# Designing a minibinder against a DUF6036 domain-containing protein

The target is a DUF6036 domain-containing protein from Actinomycetota.

Target sequence: MSREPGALDFYGLLRTLLEHDAEFVLIGGFALGFHGVPRGTKDVDIVPDPNPANMTRLWGALESLEASPVEHADRAFEGGNSAYDTRLGRLDLMPDVIGVESYEELRANAVKAELRELGRPIWIAGRDDLVTMKQEAGRPQDLIDVQALRMAEGLEE

Starting binder sequence: RNFLKDFLNLDAYDEDDFRALYLNLYFAATVTPEGDPDAYRRRIRRVQEEVIEQFEEHPDVSAELIAELKEAYEFVR

In silico complex, binder last:
């Protein structure tokens, strides 16, 4: 069965980024799911390392993905934040995500995890940084996510 | 009280939403964090149990999707 137009190929997107040696931290719905708060997530959200060499590698990956900018008026995409439609789905590039002081701090707090489908590590935003991002964004859904993250933390028994 | 019922709002989901949720759960089931993988697996298993309960109560969730979700989580255990 063919994939629906606009369907997300999460592993293909991540594989392409990793094959280009892009450095980034996974945030958003997949990071929430990792922390026990699952969502019906239709895009991949990342915070890239802002250094110029990494951004060059990232742009190479985006070119390989045939990325086209999405013009959106969403508050989340202010500053340098941007969204792309790619041949493998929607990718949100969030260098200026609210609630993150620096990539270095985000990366230092991130959880390094092995991804079975790819056999390569990725870095997933830590729970506290996700809470900070959601609290700073402050939309009703963001505050629901904060409560869910705190409840999920309590499920370890 | 099932905390995921208030968060997921499954009554608003169409099939694409359920498939997107499945992908999120599959990712969580197949990633292995550095550090304490046993604590992680316990948390993800409890999340799986709560989601499956919600899916089985929902008229628009197919038996095929439920089976796929259960298979993914059985593999992680």
């Amino acid at each position: 069965m063919s994939r629906e137009p606009g369907a997300l190929d999460f592993y293909g997107l991540l594989r392409t980024l990793l094959e280009h040696d892009a450095e980034f931290v996974l945030i958003g719905g997949f990071a929430l799911g990792f922390h026990g708060v699952p969502r019906g997530t239709k895009d991949v959200d990342i915070v890239p390392d802002p250094n110029p060499a990494n951004m060059t590698r990232l742009w190479g990956a985006l070119e390989s993905l045939e990325a086209s900018p999405v013009e959106h008026a969403d508050r989340a995409f202010e500053g340098g934040n941007s969204a792309y439609d790619t041949r493998l789905g929607r990718l949100d590039l969030m260098p200026d995500v609210i609630g993150v002081e620096s990539y270095e701090e985000l990366r230092a707090n991130a959880v390094k995890a092995e991804l079975r489908e790819l056999g390569r590590p990725i870095w997933i935003a830590g729970r506290d940084d996700l809470v900070t991002m959601k609290q700073e964004a402050g939309r009703p859904q963001d505050l629901i996510d904060v409560q869910a993250l705190r409840m999920a933390e309590g499920l370890e028994e | 009280r099932n905390f995921l019922k208030d968060f997921l709002n499954l009554d608003a989901y169409d099939e694409d939403d359920f498939r997107a949720l499945y992908l999120n759960l599959y990712f969580a089931a197949t990633v292995t964090p550095e550090g304490d993988p046993d604590a992680y697996r316990r948390r993800i298993r409890r999340v799986q149990e709560e989601v499956i309960e919600q899916f089985e109560e929902h008229p628009d969730v197919s038996a095929e999707l439920i089976a796929e979700l259960k298979e993914a989580y059985e593999f992680v255990r």

All structures and binding outcomes here were computed from models of the complex, and none was measured.

## Around the target's Phe34, Lys42 and Glu114

Honestly, the binder's Tyr40→Ala mutant looked like a step backward in predicted binding. Tyr40, in the third helix, had rested against the target's Phe34, while alanine made no lasting contact. Removing the ring probably left a hydrophobic patch less well covered. The starting design remained the parent, the best design so far and the basis for the next variant.

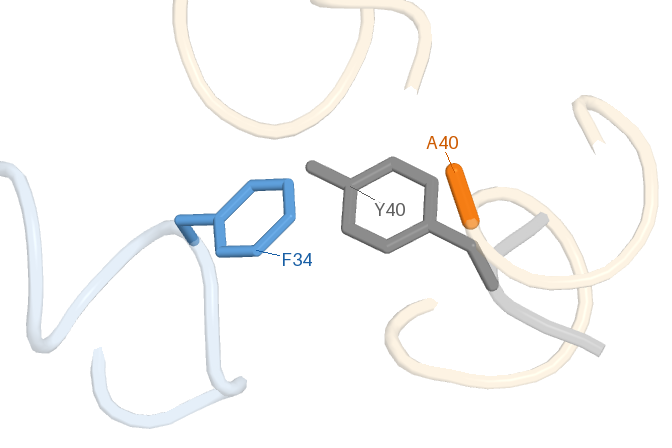
Tyr40→Ala beside the target's Phe34, with the old side chain in gray, the new one in orange and target residues in blue. Dashes in these pictures mark polar contacts in a single prediction; a bond that most other predictions lack is treated as absent in the text.

In the Asp16→Glu variant, the binder's modelled hold on the target was unchanged. This second-helix position only grazed the target's Lys42 with either acid, so the extra reach of glutamate brought nothing. Asp16 stayed.

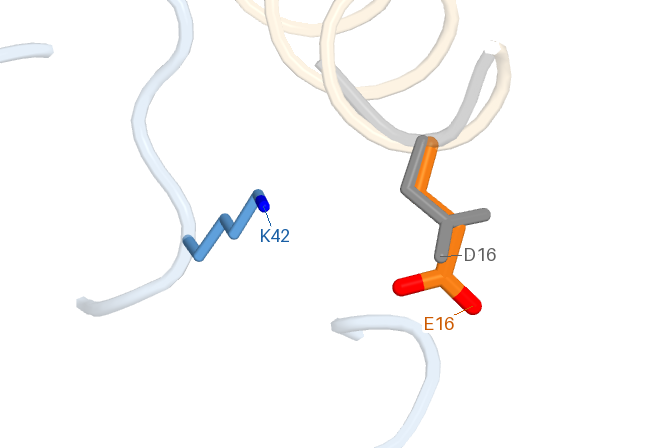
Asp16→Glu near the target's Lys42.

Relative to the parent, Thr32→Ile did not alter the predicted association and was set aside. Both residues hydrogen-bonded from the binder's short strand to the target's Glu114, backbone to backbone. That pairing needs no side-chain hydroxyl, and isoleucine shares threonine's strand-friendly branched shape.

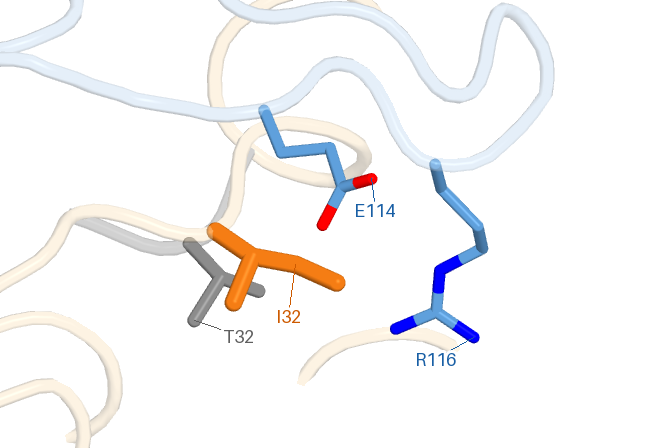
Thr32→Ile with the target's Glu114 and Arg116.

## The hydrophobic patch and its charged borders

The Phe27→Met change seemed to do nothing for computed binding. From the second helix, phenylalanine had nestled among the target's Phe10, Leu26, Phe30, Leu115, Ile122 and Ile124. Methionine kept Phe10 and Phe30, trading the rest for Tyr11 and Thr41. A flexible, greasy side chain could apparently find another fit, but Phe27 was retained.

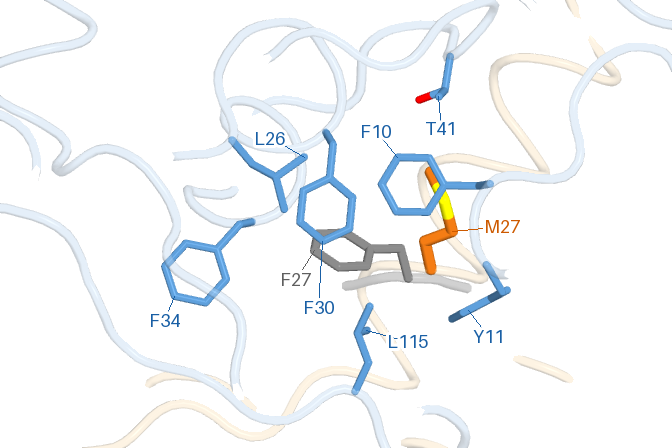
Phe27→Met among target residues including Phe10, Tyr11, Leu26, Phe30, Thr41 and Leu115.

The Arg43→Asn variant, modelled with the target, was seemingly no different as a binder. Arginine had reached from the third helix to form a salt bridge with the target's Glu156, hydrogen-bond to the Phe34 backbone and touch His35 and Ala152. Asparagine merely leaned on Glu156, suggesting that those polar bonds added little overall. It was not adopted.

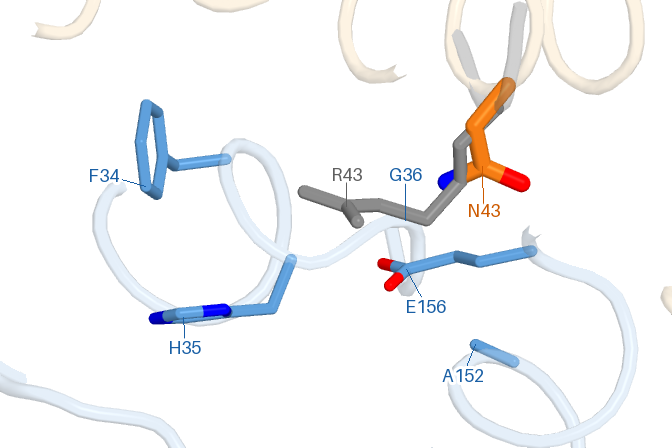
Arg43→Asn with the target's Phe34, His35, Ala152 and Glu156.

Glu34→Gln looked like a wash in the predictions and was also passed over. This binder loop residue lost its salt bridge to the target's Lys112 but still lay against it and kept their backbone hydrogen bond. The charge appeared dispensable, perhaps because water competes well for such pairs.

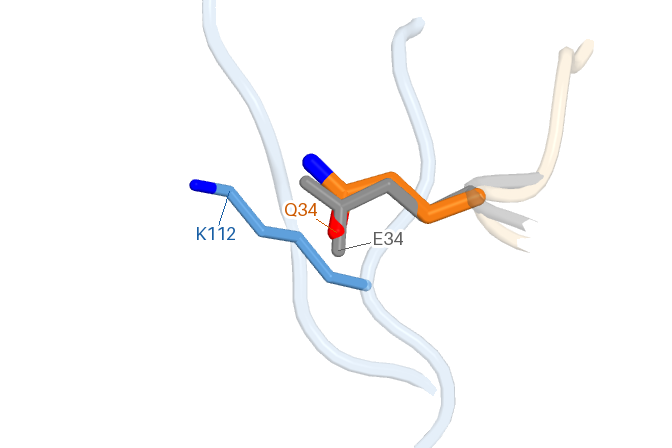
Glu34→Gln beside the target's Lys112.

## The binder's first helix and short strand

In the Phe7→Tyr variant, the predicted hold on the target was stronger. Phenylalanine in the first helix had lain against the target's Ile144 and Ala148. Tyrosine preserved those contacts, reached Val37 and Asp145, and hydrogen-bonded to Asp145. The likely benefit was a ring that still covered the hydrophobic surface while offering a hydroxyl to the acid beside it. This variant became the parent.

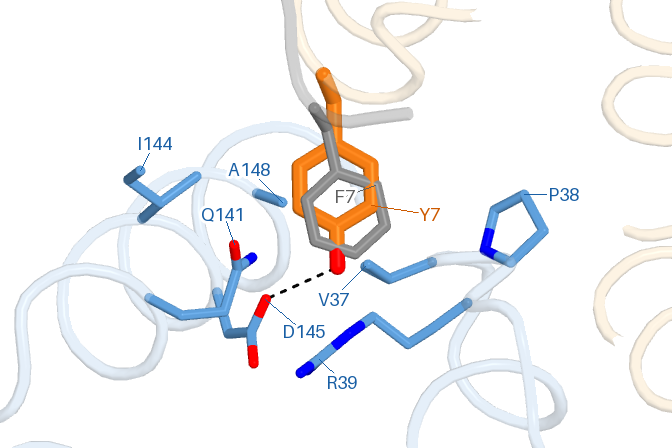
Phe7→Tyr with the target's Val37, Ile144, Asp145 and Ala148.

Relative to this new parent, Val31→Thr left the computed association about the same. Both similarly shaped side chains touched the target's Phe34 from the binder's strand. Elsewhere, the binder's Tyr7 gained a hydrogen bond to the target's Arg39, while bonds to the target's Thr41 disappeared. Val31 stayed.

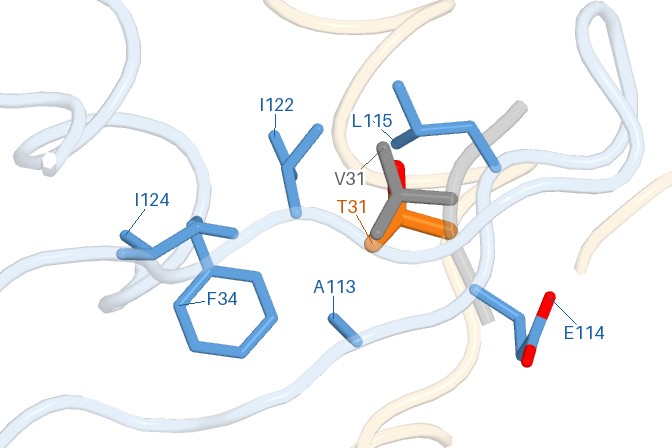
Val31→Thr with the target's Phe34, Ala113, Glu114 and Leu115.

## Along the second and third helices

The Asp16→Ser change seemed to make no difference to predicted binding. Serine hydrogen-bonded to the target's Lys42, which aspartate had only brushed. With glutamate also neutral here, the position looked tolerant of different polar side chains, and the parent stood.

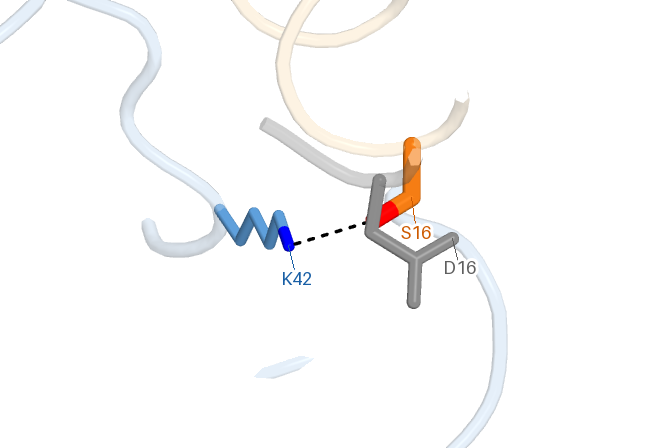
Asp16→Ser near the target's Lys42.

Modelled in the complex, Leu23→Val was seemingly neither a better nor a worse binder. In this parent, the second-helix leucine touched the target's Leu8, whereas valine met Phe10 and Phe30. One hydrophobic fit apparently replaced another, and leucine was kept.

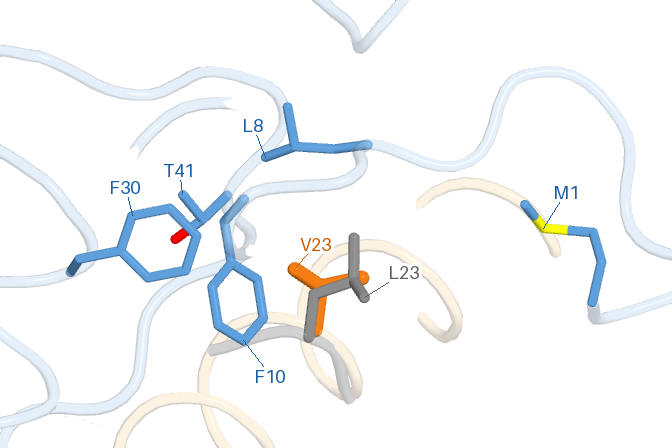
Leu23→Val with the target's Leu8, Phe10 and Phe30.

Honestly, the Arg43→Gly mutant looked like a wash in the model. Glycine gave up all of arginine's steady contacts, including the salt bridge to the target's Glu156 and the bond to the Phe34 backbone. Arginine had also sat near the target's positively charged Arg127, so relief from repulsion may have offset the loss. As with asparagine, the substitution was not carried forward.

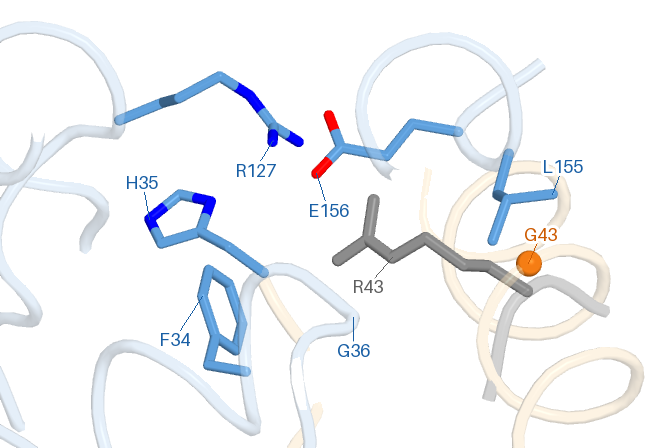
Arg43→Gly with the target's Phe34, His35, Arg127 and Glu156.

## Near the target's Arg116 and Met151

With Phe75→Asp, the binder's predicted grip was stronger. Phenylalanine, in the loop near the binder's C-terminus, had leaned on the target's Arg116, while aspartate hardly reached it. An acid may suit that positive neighborhood, but no salt bridge appeared, so the explanation is tentative. The binder's Leu8 also gained contact with the target's Pro38. The parent now carried Phe7→Tyr/Phe75→Asp.

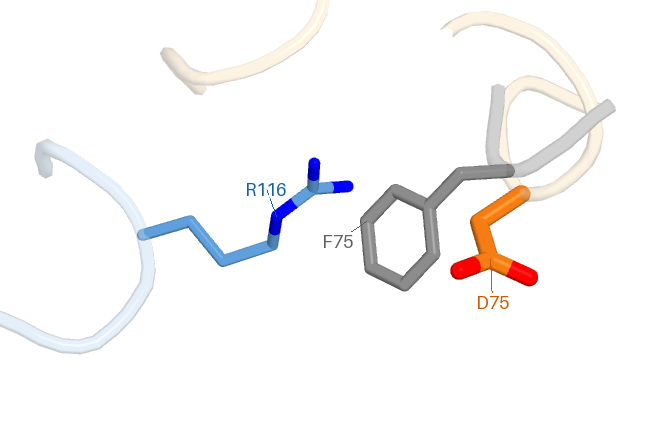
Phe75→Asp near the target's Arg116.

Relative to that parent, Phe3→Trp weakened the predicted association. The first-helix phenylalanine had fitted against the target's Ala148, Met151, Ala152 and Leu155. Tryptophan lost Leu155 despite its larger ring, suggesting a poorer match to this helical surface. Phe3 stayed.

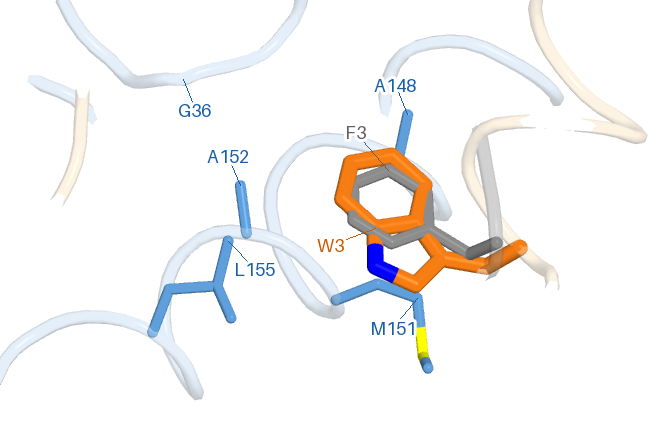
Phe3→Trp with the target's Ala148, Met151, Ala152 and Leu155.

## The strand and the supporting helices

The Val31→Thr change, tried now with Asp75 present, seemed to hurt computed binding badly and was dropped. Both residues touched the target's Phe34 and Leu115, and the binder's Ala20 and Asn24 lost hydrogen bonds to the target's Thr41. A hydroxyl may be costly among hydrophobic neighbors. However, the same substitution had been neutral earlier, with those same bonds lost, so its effect seemed to depend on the parent in a way the contacts did not resolve.

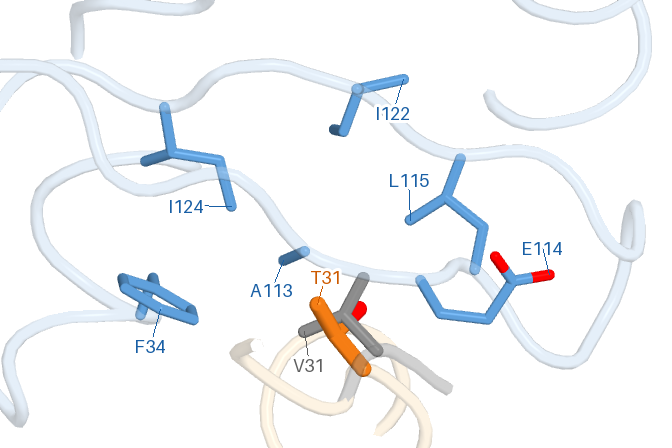
Val31→Thr in the Asp75 parent, with the target's Phe34, Leu115, Ile122 and Ile124.

The modelled Glu49→Asp variant was seemingly a weaker binder and was discarded. Neither acid made steady contact with the target from this third-helix position, so the interface offered no explanation. Aspartate is less favorable in helices and may have unsettled the binder itself.

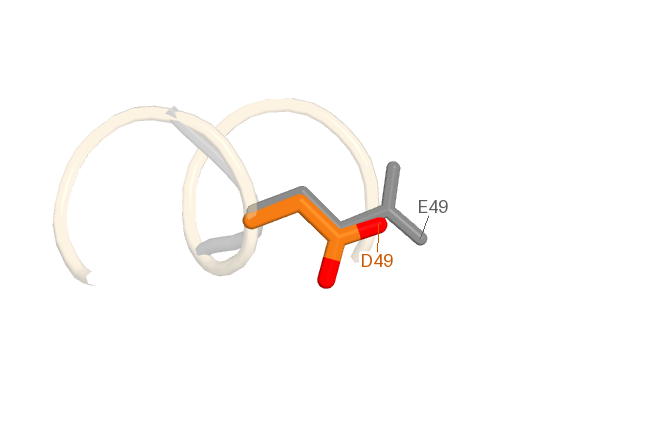
Glu49→Asp, with no target residue close enough to be drawn.

Asp6→Pro looked like a large step backward in predicted binding, and Asp6 stayed. Neither residue consistently touched the target, but the binder's nearby Phe3 lost contact with the target's Ala148. Proline lacks the backbone NH used in helical hydrogen bonding, so it plausibly distorted the helix that presents Phe3 and Tyr7.

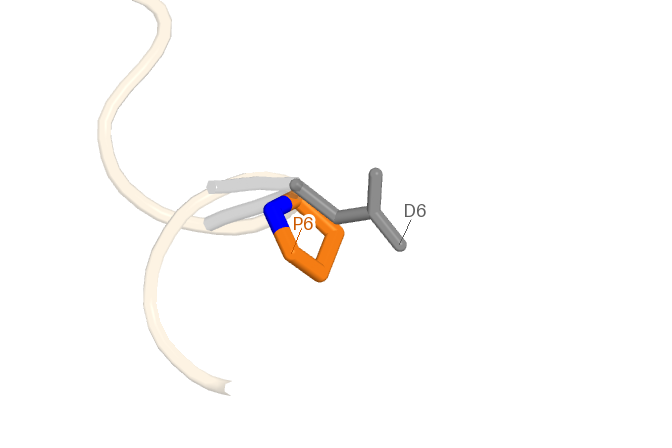
Asp6→Pro, with no target residue near enough to show.

In the Pro33→Ala variant, the computed hold was far weaker. Alanine still touched the target's Phe34, as proline had, although the binder's Asn24 lost contact with the target's Pro38. Proline's rigidity may have helped position the short strand, something the direct contact alone would not reveal. Pro33 was retained.

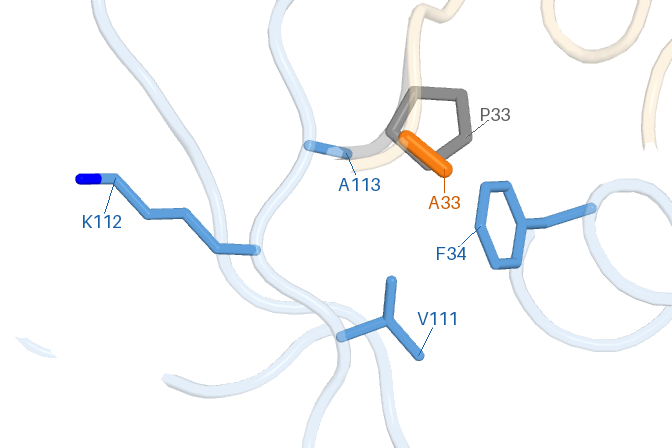
Pro33→Ala with the target's Phe34, Val111, Lys112 and Ala113.

Relative to the parent, Thr32→Glu sharply weakened the predicted association and was rejected. The backbone bond to the target's Glu114 survived, but the binder's neighboring Val31 lost contact with the target's Leu115. Glutamate brought negative charge beside Glu114 and removed the branching shared by threonine and isoleucine. Either could explain the difference, though isoleucine had been tested in an earlier parent.

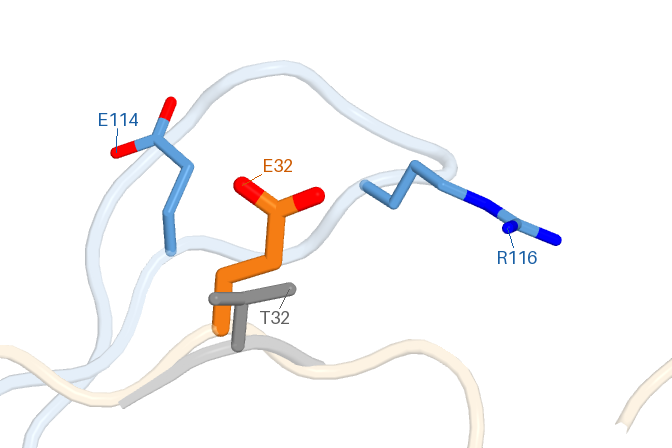
Thr32→Glu with the target's Glu114 and Arg116.

## What this target wants from a binder

The best design was Phe7→Tyr/Phe75→Asp, with far better predicted binding than the start and a confidently modelled interface.

Final binder sequence: RNFLKDYLNLDAYDEDDFRALYLNLYFAATVTPEGDPDAYRRRIRRVQEEVIEQFEEHPDVSAELIAELKEAYEDVR

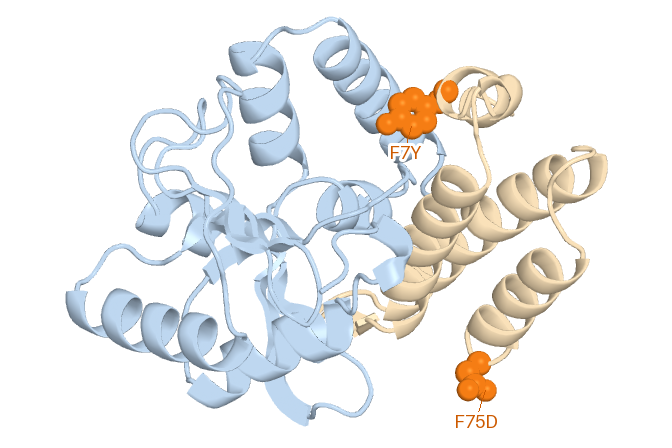
The final complex, with the target in pale blue, the binder in pale orange and the substituted Tyr7 and Asp75 side chains as orange spheres.

The predictions favored well-fitted aromatic rings: phenylalanine at binder position 3 against the target's Met151 and Leu155, tyrosine at 7 bonding to the target's Asp145, and tyrosine at 40 against the target's Phe34. Near the target's Arg116, they preferred aspartate to phenylalanine at binder position 75.

Hydrophobic side chains at binder positions 23 and 27 covered the target's Phe10 and Phe30, with some freedom of shape. The binder's Ala20 and Asn24 bonded to the target's loop around Thr41, though neither was varied. Along the backbone pairing with the target's Lys112, Glu114 and Arg116, the models favored valine at binder position 31, an uncharged branched residue at 32 and proline at 33. Charges at binder positions 16, 34 and 43 appeared optional.

The predictions argued against enlarging the binder's Phe3, trimming Tyr40 or Pro33, placing glutamate at 32, or making position 31 polar once Asp75 was present. They also disfavored proline at 6 and aspartate at 49, residues poorly suited to helices, even though neither position held a steady contact with the target.